Minibinder variants against an Algoriphagus viral A-type inclusion protein

The target was the viral A-type inclusion protein from Algoriphagus, or possibly one domain of it.

Target sequence: MKRTILYLILASFTLLYACGPSGPSENEILRAEVIAVHDEVMPKMGQLKSLERKALEKAKELQSQEVVDSVAVEKYKALAYDLNHAHEAMFEWMHQYEQLDEGKSEEELEEYLDTQMILVSEVNVEMKTALTKADDLLK

Starting binder sequence: MDLEELLSKFLESEHDEEAIEEFKEGLEELEENGLVDEETVEEAIDAVEDFFEFKIKYGDPKEKEKYKKMRREGAKALKELLQ

Co-folded model of the target and the binder:
């Protein structure tokens, strides 16, 4: 009788710990990874706009000189373009991203999330590239 | 610290009461030192709203009320700079 009660107590504890197979699905993990790529760079959206304005101000300053270095002017205009394009790319990605509802197979969801990972990773790289270029040119 | 750096800390934070308090304190300091301009503040408002709308829709459902509070309090604090 004491051993039977002990086994019931141990069994109830093992039942609590045996719920492990119900962890997140592969698609839940993949979705979280897509969102993590977005979250890494989304806070830098204000920096993109600020640096775009600084690049345009620099181009304007150089254009106003008595002797205009047109190569330098175009360099800062190109930087401003890159910063704005990266900013718009993130907005465009966010507006097209969907949770996707019931009625999709796990394979269909995986294909969607694989595509979204590619797209958000491209935006992430574009934002980082523009920010690095700005750091180099606007020192 | 400028507004863009302060905003990044707010968005990347633990999204708790301490983060809100630090953001408000940072905004007060920037305003007192004349380090804010209307265009940058308006862009920060848009960033706060867009970031947390995304997290409300697609983030951790258990954190949804926290995201709503961050969006509300962050945008309110920034909008007060425009008055």
């Amino acid at each position: 009788m004491k051993r039977t009660i002990l086994y019931l107590i141990l069994a109830s504890f093992t039942l609590l710990y045996a719920c492990g197979p119900s962890g997140p699905s592969e698609n839940e993990i993949l979705r979280a990874e897509v969102i993590a790529v977005h979250d890494e760079v989304m806070p830098k959206m204000g920096q993109l706009k600020s640096l775009e304005r600084k690049a345009l101000e620099k181009a304007k300053e150089l254009q106003s000189q008595e002797v205009v270095d047109s190569v330098a002017v175009e360099k800062y205009k190109a930087l401003a373009y890159d910063l704005n394009h990266a900013h718009e790319a993130m907005f465009e990605w966010m507006h097209q991203y969907e949770q996707l509802d019931e009625g999709k197979s796990e394979e269909e969801l995986e294909e969607y999330l694989d595509t979204q990972m590619i797209l958000v990773s491209e935006v992430n790289v574009e934002m980082k590239t523009a920010l690095t270029k700005a750091d180099d040119l606007l020192k | 610290m400028d507004l863009e750096e302060l905003l990044s800390k707010f968005l990347e934070s633990e999204h708790d009461e301490e983060a809100i308090e630090e953001f408000k304190e940072g905004l007060e300091e920037l305003e007192e030192n004349g380090l804010v301009d209307e265009e940058t503040v308006e862009e920060a408002i848009d960033a706060v709203e867009d970031f947390f709308e995304f997290k409300i829709k697609y983030g951790d459902p258990k954190e949804k009320e926290k995201y709503k509070k961050m969006r509300r309090e962050g945008a309110k604090a920034l909008k007060e700079l425009l008055q």

All structures and outcomes described here were computed, and none was measured in an experiment.

The first candidate carried Ser8Leu in helix 1 of the binder, and predicted affinity decreased sharply relative to its parent, the starting design. Ser8 had formed hydrogen bonds to the target's Gln47 and to the backbone of its Pro43. A leucine side chain cannot make such bonds, which may be why the variant could not be placed reliably on the target.

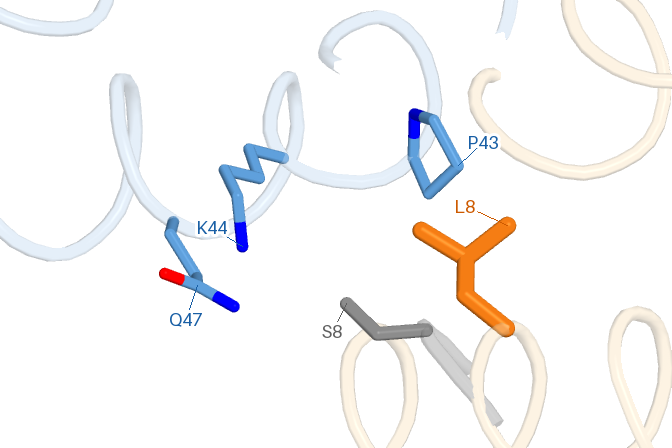
Ser8Leu laid onto the parent's pose, with the old side chain in gray, the new one in orange, and target residues Pro43, Lys44 and Gln47 in blue. Only one of the repeated predictions is pictured each time, with dashes for its possible hydrogen bonds; the text counts only contacts that most of the models share.

Phe54Tyr, in binder helix 3, was expected to reduce affinity greatly. Phe54 had rested against the target's Ile35, His38, Trp93, Met94 and Tyr97, whereas the tyrosine variant had no well-defined binding mode. The mutation added only a hydroxyl, so this largely nonpolar patch probably had little room for an extra polar group.

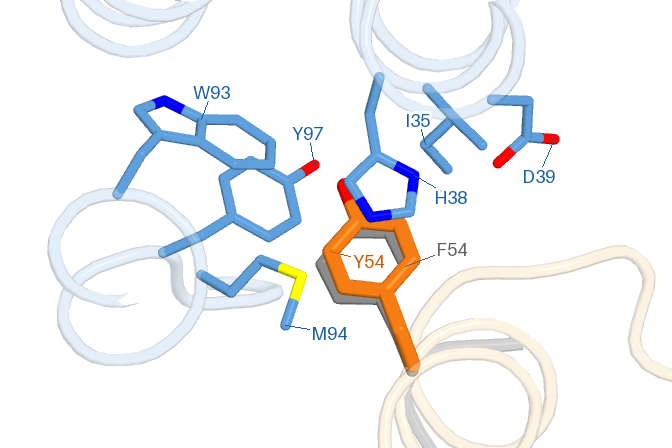
Phe54Tyr overlaid on the parent's pose, with target residues Ile35, His38, Asp39, Trp93, Met94 and Tyr97.

With Phe51Arg, one turn earlier in the same helix, predicted affinity decreased steeply. The phenylalanine ring had covered Met42 and Pro43 of the target, and with arginine the binder's placement became uncertain. A flexible, charged side chain was presumably a poor match for those nonpolar residues.

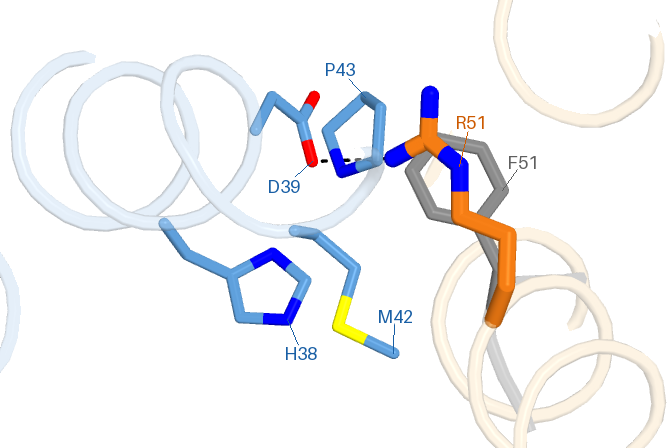
Phe51Arg beside target residues His38, Asp39, Met42 and Pro43.

The next candidate, Asp50Ile in helix 3, was expected to reduce affinity. Asp50 had only grazed the target's Phe91. Isoleucine might seem a natural partner for an aromatic ring, but no convincing complex emerged, and the faint original contact did not explain why.

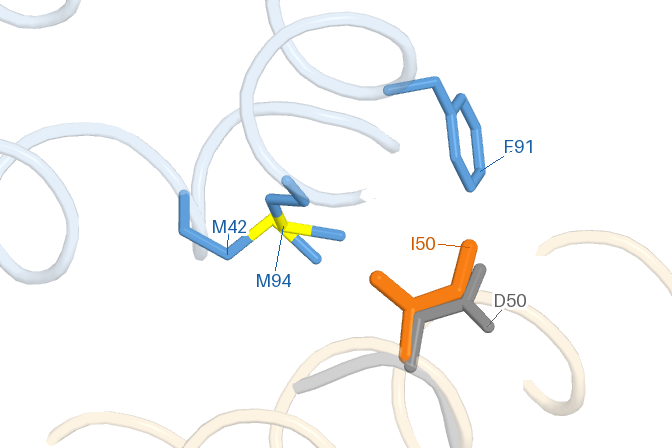
Asp50Ile superimposed on the parent's pose, with target residues Met42, Phe91 and Met94.

Ser8Val in helix 1 brought a large decrease in predicted affinity. Valine is closer to serine in size than leucine is, yet this variant also lacked a dependable bound arrangement. That pointed to the lost hydrogen bonding at the target's Pro43 and Gln47 as a likelier cause than bulk.

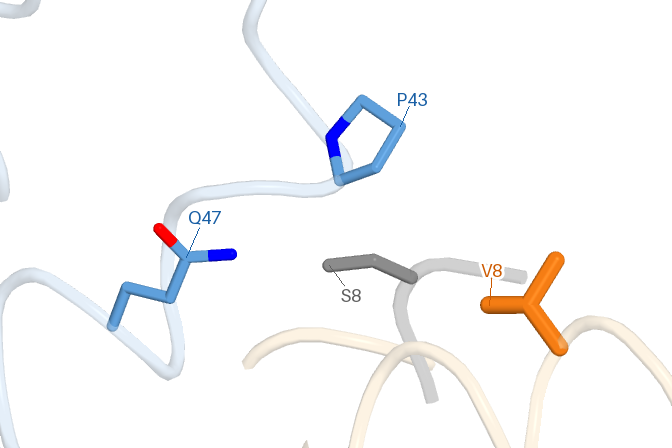
Ser8Val laid onto the parent's pose, next to target residues Pro43 and Gln47.

Phe51Tyr in helix 3 left predicted affinity about the same, and the parent was retained. Tyrosine still lay against the target's Met42, although the contact with Pro43 was gone. Keeping an aromatic ring appeared to be enough here, and the hydroxyl was tolerated as it had not been at binder position 54.

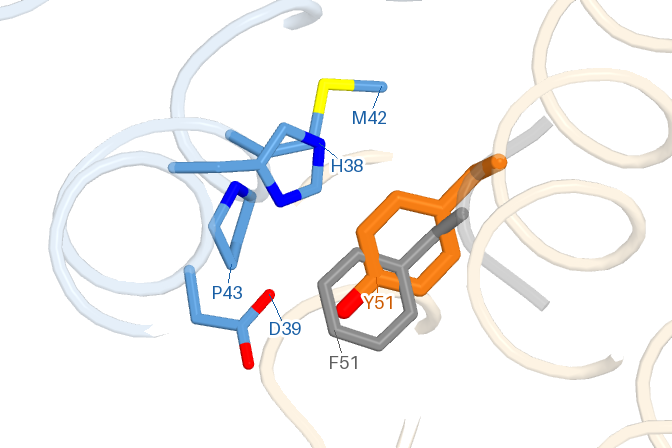
Phe51Tyr with target residues His38, Asp39, Met42 and Pro43.

For Phe54Ile in helix 3, predicted affinity decreased greatly. With the ring removed from the patch around the target's Trp93, Met94 and Tyr97, the binder had no clear docking position. Hydrophobicity alone seemed insufficient, perhaps because a shorter, branched side chain could not span the same surface.

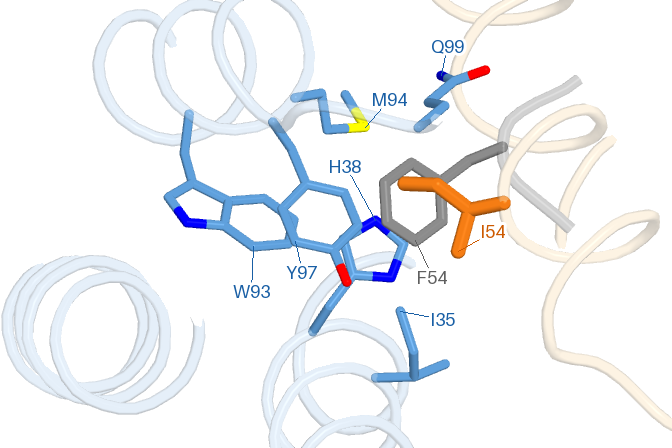
Phe54Ile among target residues Ile35, His38, Trp93, Met94, Tyr97 and Gln99.

Glu43Ile, earlier in helix 3, was expected to enhance affinity, and this candidate became the parent. Glu43 had formed a salt bridge with the target's Arg53, whereas isoleucine lay against the target's Lys49, whose long side chain offers nonpolar surface. Elsewhere, binder Glu39 gained a salt bridge to Arg53, while binder Glu4 lost its own bridge to that residue and its contact with target Gly46. The benefit may have come from adding packing while Arg53 still had an acidic partner.

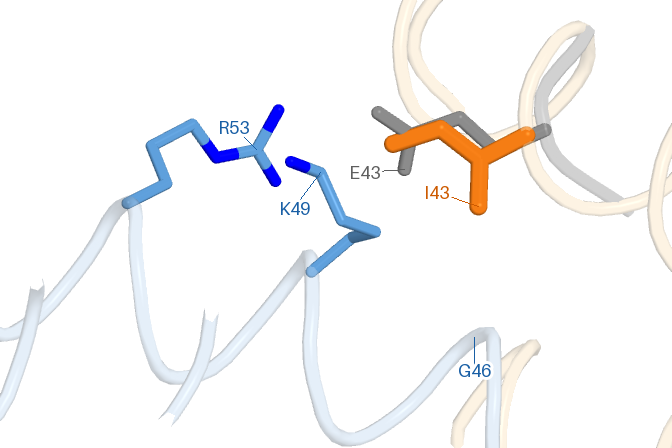
Glu43Ile with target residues Gly46, Lys49 and Arg53.

On the parent carrying Ile43, Phe51Val in helix 3 was expected to reduce affinity severely. No trustworthy bound structure was obtained. Valine was probably too short to replace the ring over the target's Met42 and Pro43, in keeping with the tolerance for tyrosine at this position.

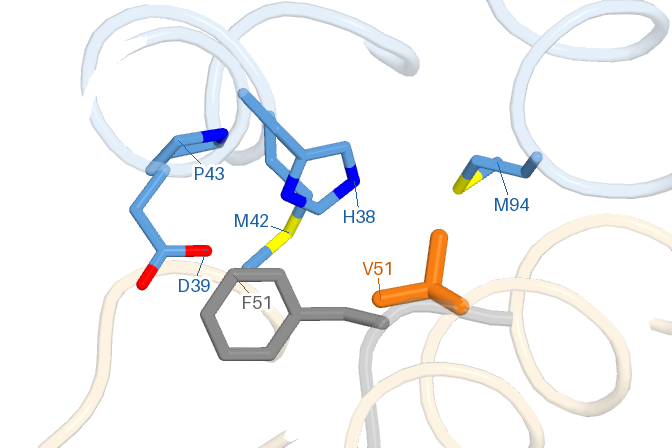
Phe51Val near target residues His38, Asp39, Met42, Pro43 and Met94.

Ser8Phe put an aromatic ring on helix 1, and predicted affinity decreased by a wide margin. The ring could not reproduce serine's hydrogen bonds to the target's Gln47 and Pro43 backbone, and the binding geometry was left unresolved. Nonpolar side chains of different sizes had now fared alike, suggesting a need for polar interactions.

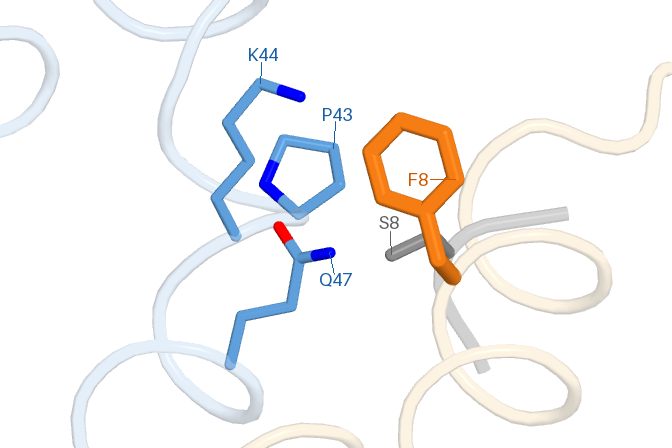
Ser8Phe beside target residues Pro43, Lys44 and Gln47.

Ser8Glu put an acidic group at the same position, and predicted affinity increased. Glutamate gave up the hydrogen bond to the target's Pro43 backbone but kept one to Gln47. It also reached the target's Lys44, lying against it and forming a salt bridge. A larger residue could therefore be accommodated, apparently because it preserved hydrogen bonding and complemented a nearby positive charge. The mutation joined Glu43Ile in the parent.

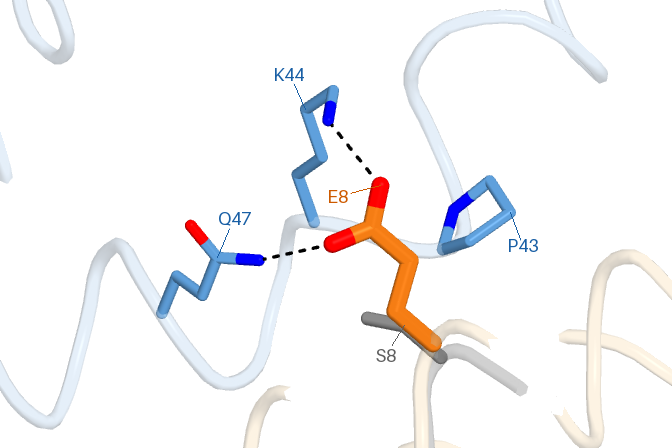
Ser8Glu beside target residues Pro43, Lys44 and Gln47.

Phe54Arg in helix 3 was expected to reduce affinity strongly. The variant could not be positioned with any certainty. Replacing the ring among the target's Ile35, Trp93 and Met94 with arginine would bring a charge into nonpolar surroundings, and it likely spoiled the close fit that phenylalanine had provided.

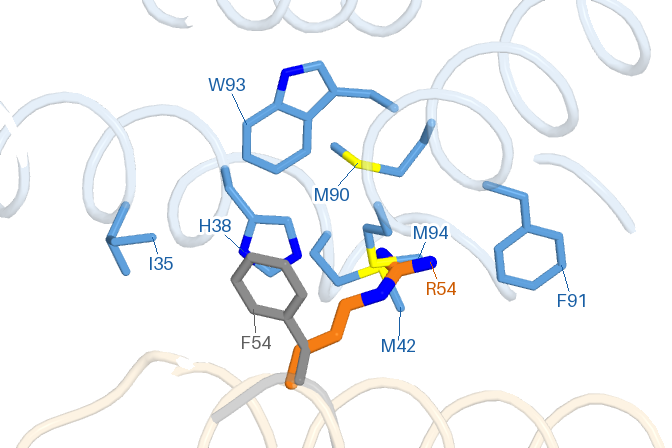
Phe54Arg overlaid on the parent's pose, with target residues Ile35, His38, Met42, Met90, Phe91, Trp93 and Met94.

With Asp37Trp, in the binder loop leading into helix 3, predicted affinity decreased. Asp37 had made only glancing contact with the target's Arg53, and tryptophan found no consistent partner on the target. Removing a negative charge near the arginine may have cost some attraction without adding any packing in return.

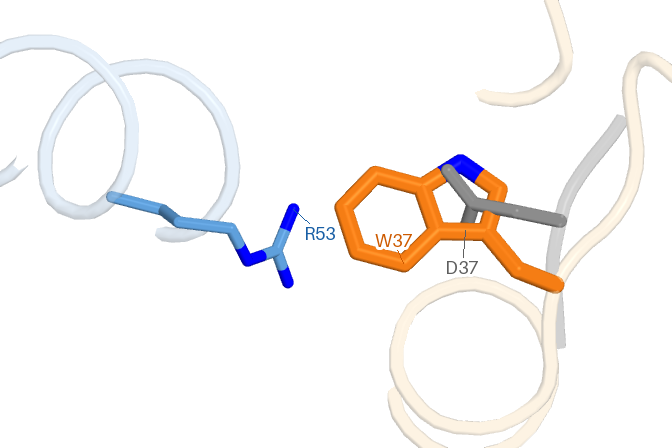
Asp37Trp with target residue Arg53.

Lys55Thr in helix 3 produced a steep decrease in predicted affinity. Lys55 had leaned against the target's Asp39 and formed a salt bridge with it, while the threonine variant had no reliable binding mode. Threonine is short and uncharged, so the loss of that pairing was a plausible cause.

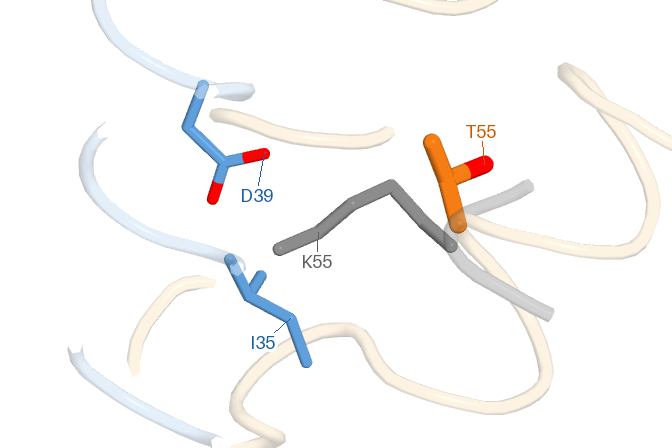
Lys55Thr near target residues Ile35 and Asp39.

Two residues further along, Lys57Thr was expected to reduce affinity greatly. Both lysine and threonine merely brushed the target's Gln99, so the interface contacts did not account for the result.

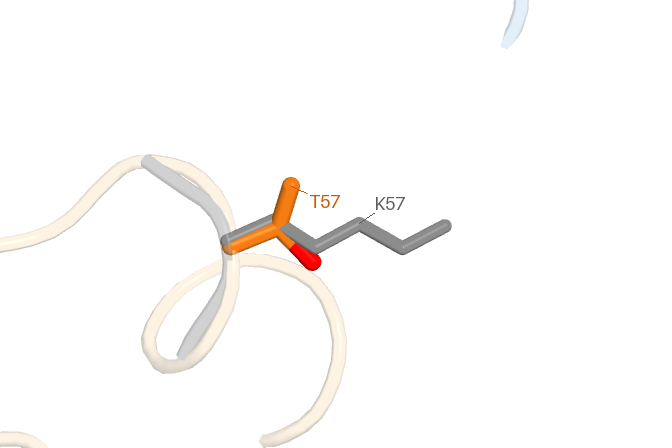
Lys57Thr, with no target residue close enough to be drawn.

With Glu12Ser in helix 1, predicted affinity increased greatly, and the mutation was kept. Glu12 had sat against the target's Pro43, which the smaller serine hardly reached, so added contact at this position was not the explanation. One possibility was that removing a negative charge eased repulsion from the target's nearby Glu40.

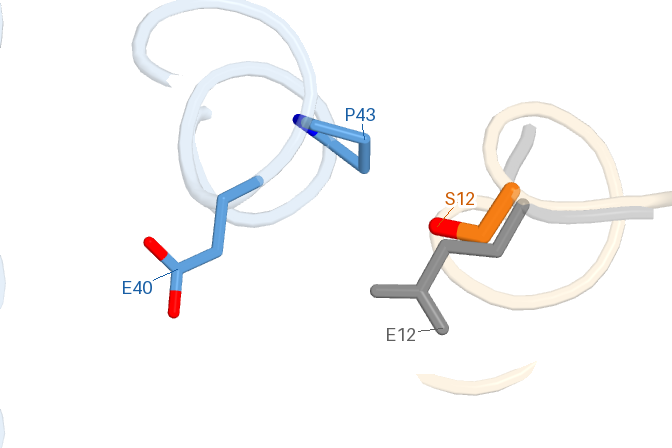
Glu12Ser with target residues Glu40 and Pro43.

That candidate, combining Ser8Glu, Glu12Ser and Glu43Ile, was the best of the series. Its predicted affinity was far higher than that of the starting design, and its interface was modelled with confidence.

Final binder sequence: MDLEELLEKFLSSEHDEEAIEEFKEGLEELEENGLVDEETVEIAIDAVEDFFEFKIKYGDPKEKEKYKKMRREGAKALKELLQ

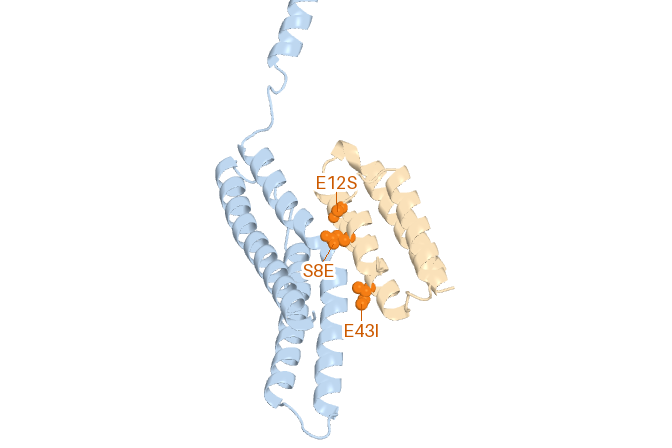
The final complex, with the target in pale blue, the binder in pale orange, and the side chains that differ from the start as orange spheres.

Overall, the predictions favored aromatic side chains on binder helix 3 over the target's nonpolar surface. Position 54 did best as phenylalanine, against target Ile35, His38, Trp93, Met94 and Tyr97, and did not tolerate tyrosine, isoleucine or arginine. Position 51, over target Met42, accepted phenylalanine or tyrosine but not valine or arginine. Beside them, lysine was preferred at position 55, paired with target Asp39, and isoleucine at position 43, against target Lys49. Binder Tyr58 contacted the target loop from Tyr97 to Gln99 and binder Leu11 rested on target Pro43, although neither was varied.

Around that core, the predictions favored polar residues suited to the local charge. Binder position 8 did best as glutamate, engaging target Lys44 and Gln47, and position 12 did better as a small, neutral serine. In the final model, target Arg53 was held by salt bridges from binder Asp37 and Glu39 and a hydrogen bond from Thr40, while binder Glu4 hydrogen-bonded to target Ser50. The predictions argued against nonpolar residues at binder position 8, tryptophan at 37 and threonine at 55, and, for reasons the contacts left unclear, against isoleucine at 50 and threonine at 57.